Q: The target is a KTSC domain-containing protein from Betaproteobacteria: MEQRPLRGGTLRAGAYDAREQRLELTFTDHSVRVFKGVPHEVWQRLLSAANPGAYFDDRIADEYPSQRGSPRASADARAKLDDLFGGPAAGED

The starting minibinder is: SLRRIFLLKQLKMIEEVREQLLEMFGIKEKEVEGFSPPSSPLYNYKVLMKYIDDYYDKYSPSQISEETKKAMAKMILVLLRNKKKKILKLLN

A: All structures and binding effects here are a model's predictions, presumably reasonable but not measured.

Q: The first trial makes P61Y, S62V and K69Q. Binder P61 touches target E24 and V32, S62 makes a backbone hydrogen bond to target E24, and K69 touches target P71. Does this sacrifice predicted binding strength?

A: No, predicted strength improves, and this becomes the parent sequence. The binder shifts: Y61 grazes target R22 and K36, V62 grazes target K36 and Q67, and Q69 meets target R68. Binder M24 also reaches target H30. The new placement may matter more than any single substitution.

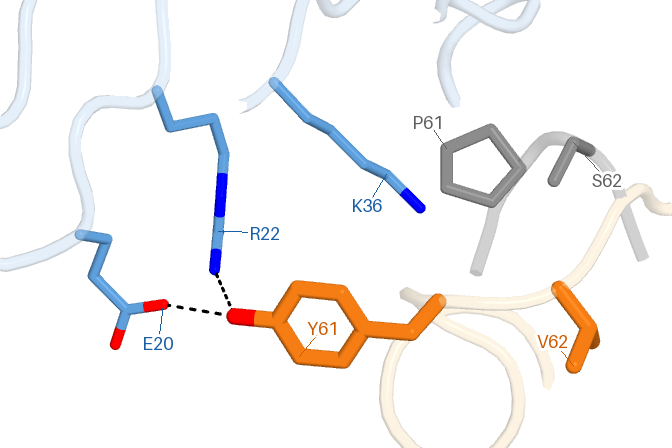
P61Y and S62V near target E20, R22 and K36, with the old binder overlaid on the new pose (old side chains gray, new orange, target blue). The close-ups each come from a single predicted structure, whose polar contacts are dashed; the text counts only contacts that most of the models share.

Q: Next come Y45E, Y56R and Y61F. Y45 lies against target L81 and F85 and hydrogen-bonds to D82, Y56 contacts target S70 and P71, and Y61 grazes target R22 and K36. Is this variant predicted to bind more strongly?

A: No, it is predicted to bind more weakly, with no reliable placement. Putting charges where two rings cover partly nonpolar surface is a plausible cause.

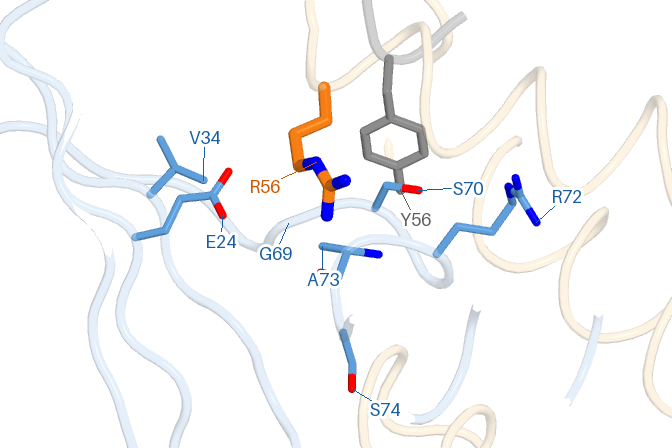
Y56R, overlaid on the parent's pose, near target G69, S70 and R72.

Q: L21 touches target P71, and M24 touches target H30. How would L21F and M24K, with Y61R beside target R22 and K36, change the interaction?

A: They are predicted to weaken it, leaving the binding position uncertain. R61 might be repelled by those positive neighbors, though any of the substitutions could be responsible.

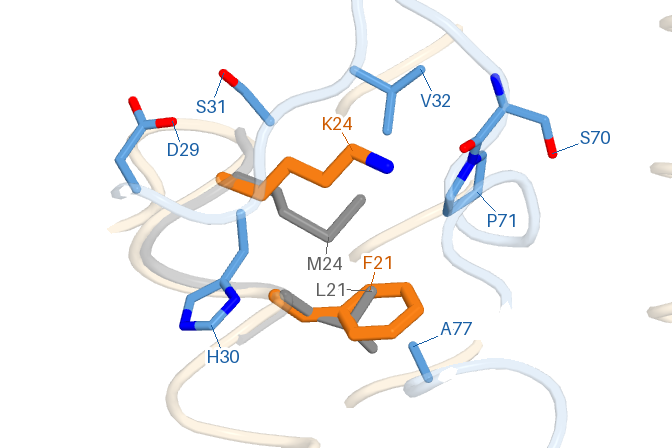
M24K and L21F, overlaid on the parent's pose, near target H30, P71 and A77.

Q: Q20 hydrogen-bonds to target D76, Y43 has no lasting contact, and Q63 brushes target Q67. Is the Q20E, Y43K, Q63Y variant a stronger predicted binder?

A: Yes, stronger in the model, and it is carried forward. E20 hydrogen-bonds to the backbone and side chain of target S74. Y63 lies along target R68, G69 and S70, hydrogen-bonding to R68, while K43 makes no lasting contact. Both new grips on this target loop probably help.

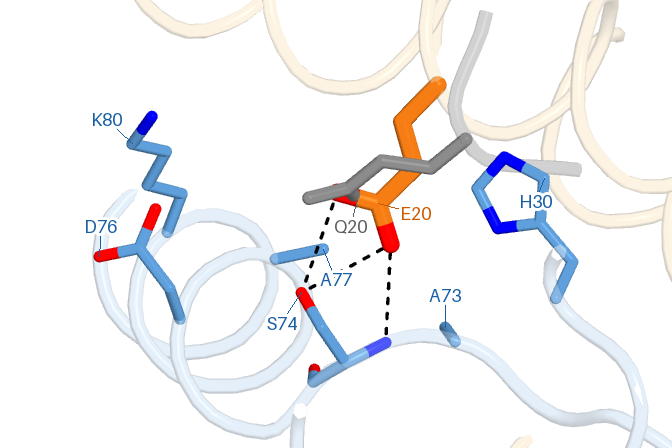
Q20E near target S74, D76 and A77.

Q: M24, in the first helix, now contacts target H30, P71, R72 and A73. Would M24I make a stronger or weaker candidate?

A: Weaker, the prediction suggests. I24 only skims target P71, R72 and A73, and binder Y63 and E66 lose polar links to target R68. The shorter, branched side chain seems to reach less well in this parent.

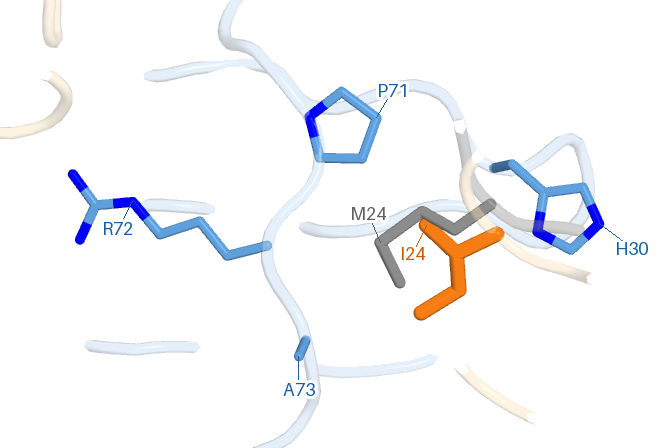
M24I near target H30, P71, R72 and A73.

Q: V17 sits against target A77, K80 and L81, E20 holds target S74, and K46 brushes target A90. Would V17I, E20Q and K46R together bind better or worse than the parent sequence?

A: Far worse by prediction, with no dependable pose. Isoleucine may crowd the target helix, or neutral glutamine may hold S74 less well.

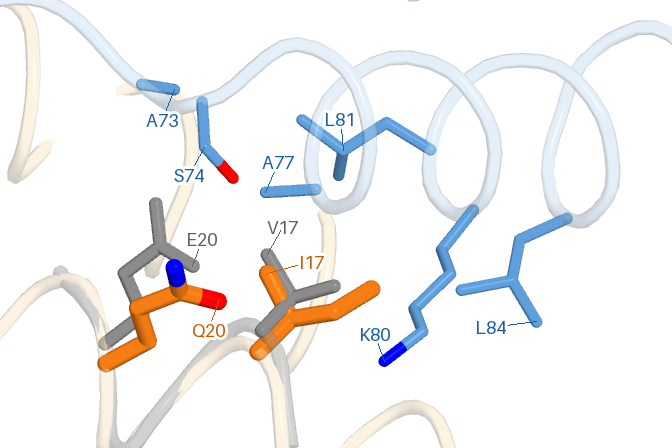
V17I and E20Q, overlaid on the parent's pose, near target S74, A77, K80 and L81.

Q: I27, in a binder loop, has no persistent target contact. Does I27V sacrifice predicted strength?

A: No, predicted strength improves, giving a new parent sequence. V27 has no persistent contact either, so the contacts don't explain the gain.

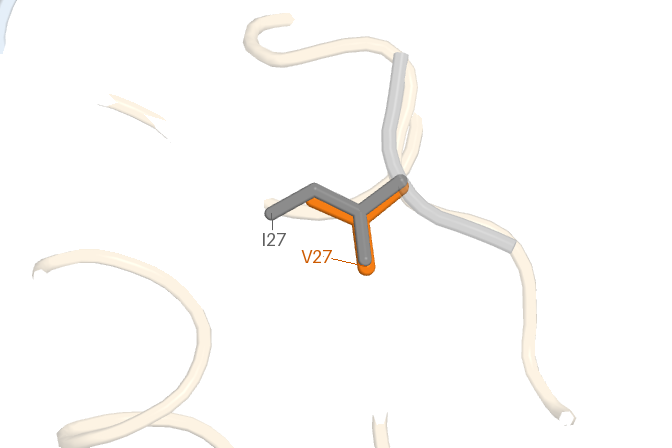
I27V, with no target residue close enough to draw.

Q: M24 touches target H30, P71 and R72, while loop residues P41 and N44 make no stable contact. Is the M24I, P41E, N44D variant predicted to bind more strongly?

A: No, it appears weaker in the model. I24 keeps only H30, and E41 and D44 form no stable contacts. Binder E23 gains a hydrogen bond to H30, but Y56 loses target P71 and S60 loses target R22, which may outweigh it.

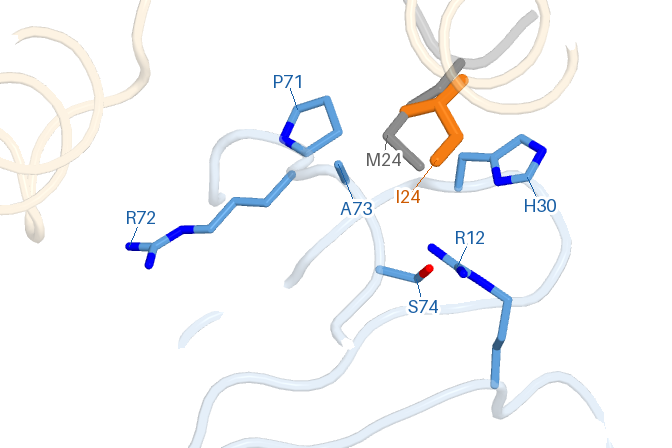
M24I near target H30, P71 and R72.

Q: E20 bonds to target S74, L79 rests on target F85, and L80 on target L81 and F85. How would E20A, L79V and L80F change the interaction?

A: They are expected to weaken it greatly, and no convincing complex emerges. Alanine cannot make glutamate's hydrogen bonds, and resizing both leucines may spoil the hydrophobic fit.

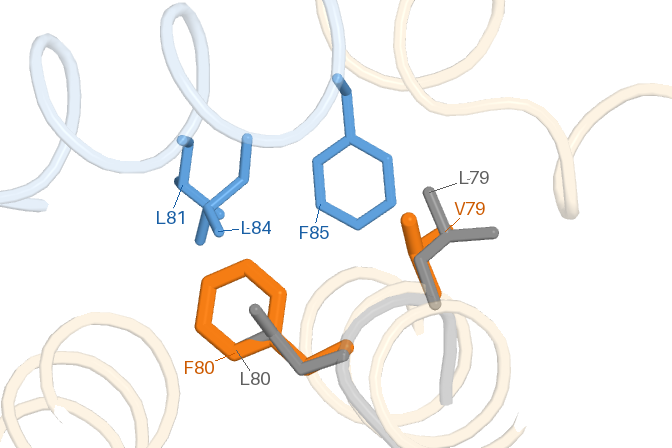
L80F and L79V, overlaid on the parent's pose, near target L81, L84 and F85.

Q: Y63 covers target R68 through S70, Q69 touches target P71, and L79 touches target F85. Is the Y63Q, Q69T, L79F variant a stronger predicted binder?

A: No, it is predicted to be much weaker. T69 and F79 keep the same partners, but Q63 touches only R68, without the hydrogen bond. Losing tyrosine's broad ring is the likeliest cause.

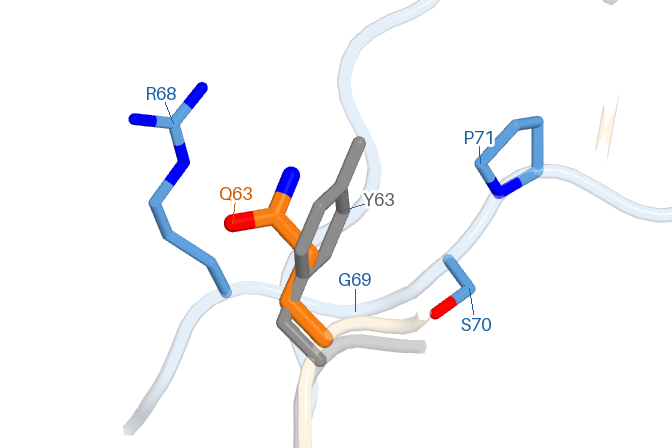
Y63Q beside target R68, G69 and S70.

Q: E23 grazes target H30, S60 has a backbone hydrogen bond to target R22, and Q69 touches target P71. Would E23Q, S60W and Q69F make a stronger or weaker candidate?

A: Much weaker, the model suggests. Q23 rests on H30, F69 stays on P71, and W60 spreads over target M1, D17, R22, E24 and V34. However, the backbone bond disappears, binder V17 loses target A77, and M24 loses P71. Tryptophan's bulk may unsettle the fit elsewhere.

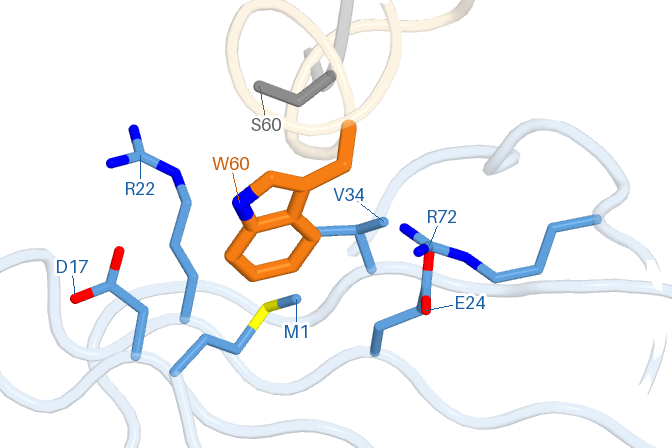
S60W near target M1, D17, R22, E24 and V34.

Q: M24 still touches target H30, P71 and R72, and P37 and N44 have no lasting contacts. Would M24I, P37I and N44D together bind better or worse than the parent sequence?

A: Better, by prediction, so all three are kept. I24 touches just H30, binder E23 hydrogen-bonds to H30, and I37 and D44 have no lasting contacts. The earlier, unfavorable combination differs only in having P41E instead of P37I, so these loop positions seem to matter indirectly, perhaps through binder shape.

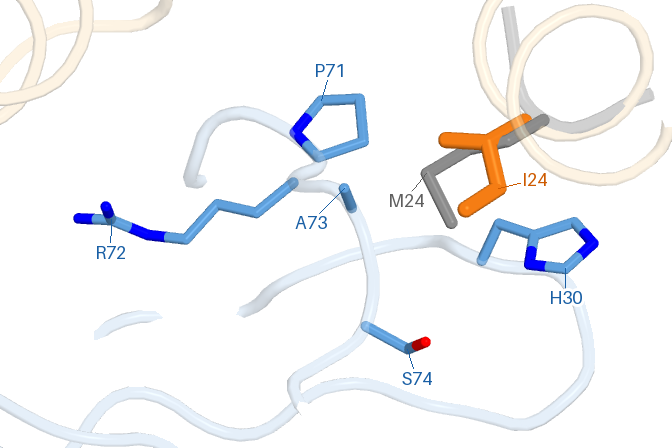
M24I near target H30, P71, R72 and S74.

Q: L21 brushes target A73, Y63 holds target R68 through S70, and K83 lies on target F85 while hydrogen-bonding to the L84 backbone. Do L21F, Y63M and K83L sacrifice predicted strength?

A: Yes, a great deal of predicted strength is lost. F21 contacts target A73 and L81, L83 contacts L84 and F85, and M63 retains only R68. The added nonpolar contact apparently cannot replace the hydrogen bonds from Y63 and K83.

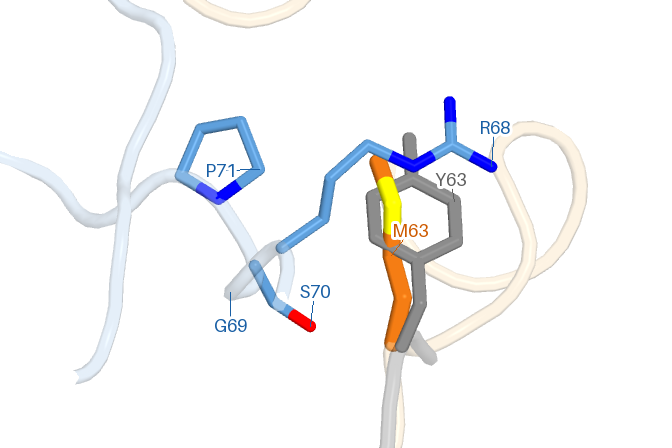
Y63M beside target R68, G69 and S70.

Q: E20 bonds to the backbone and side chain of target S74. Is the E20T variant predicted to bind more strongly?

A: No, far more weakly in the model. T20 makes no lasting contact, and binder E23 and S60 lose their bonds to target H30 and R22. Threonine is probably too short, and it lacks the carboxylate.

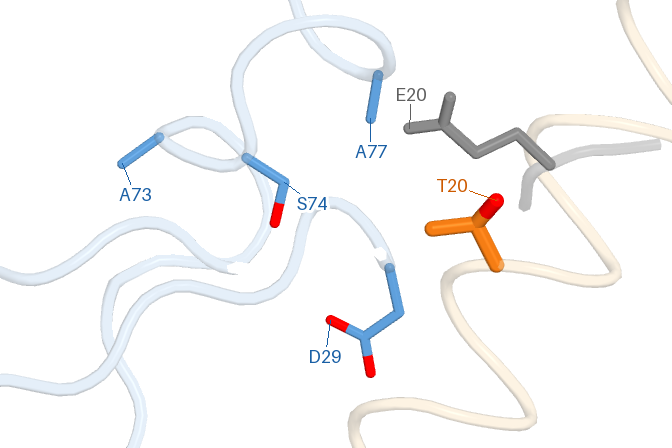
E20T near target A73, S74 and A77.

Q: I24 rests on target H30. How would I24H change the interaction?

A: It is predicted to weaken it sharply. The binder shifts, H24 only skims target S70 and R72, and binder E23 loses H30. A polar ring seems to suit this spot poorly.

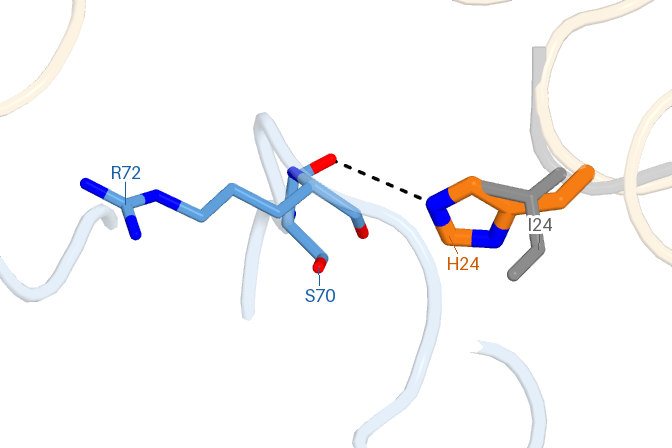
I24H near target S70 and R72, with the old binder overlaid on the new pose.

Q: E20R reverses the charge of the residue holding target S74. Is this variant a stronger predicted binder?

A: No, it is predicted to be far weaker. R20 finds no steady partner, the binder moves, and its contacts with target R22 and A77 are lost. Arginine donates hydrogen bonds, whereas S74 probably needs an acceptor here.

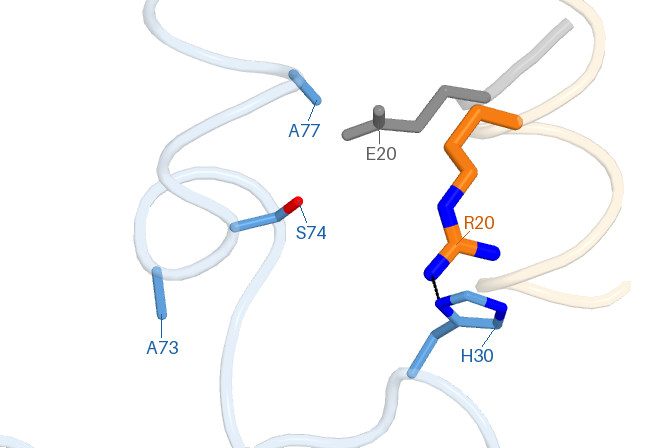
E20R near target H30, S74 and A77.

Q: Which design comes out best overall?

A: The parent sequence produced by M24I, P37I and N44D, which also carries Q20E, I27V, Y43K, P61Y, S62V, Q63Y and K69Q. It is predicted to bind far better than the start, with a confidently modelled interface.

Its sequence is: SLRRIFLLKQLKMIEEVREELLEIFGVKEKEVEGFSIPSSPLKDYKVLMKYIDDYYDKYSYVYISEETQKAMAKMILVLLRNKKKKILKLLN

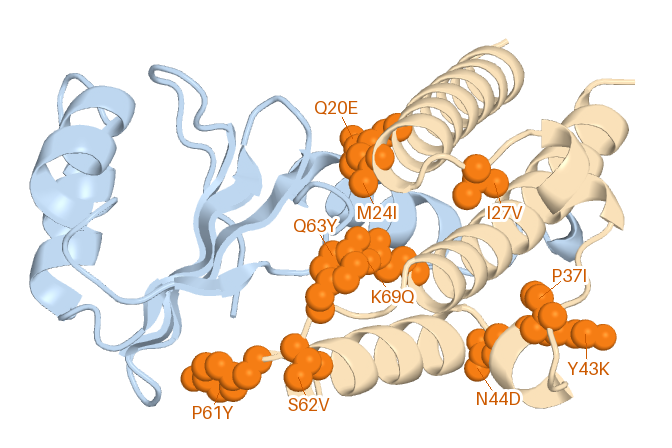
The final complex, with the target pale blue, the binder pale orange and the changed side chains as orange spheres.

Q: What does this target want from a binder?

A: The predictions favor nonpolar cover for target L81, L84 and F85, supplied by binder M13, I14, V17, Y45, I76, L79 and L80. Polar links border that patch: binder E16 to target K80, D53 to R78, Y45 to D82, and K83 to the L84 backbone. These positions persist from the start, and none is tested alone.

Along the target's R68 to S74 stretch, the predictions favor glutamate at binder position 20, the best-supported choice, and tyrosine at 63, with F25 and Y56 against target P71 and R72. Nonpolar isoleucine or methionine at 24, depending on the surrounding sequence, joins E23 at target H30. Small S60 and aromatic Y61 meet target R22.

They disfavor threonine or arginine at 20 and histidine at 24. Less certainly, since these come in combinations, they also disfavor charges at 45 and 56, bulk at 60, and losing the ring at 63.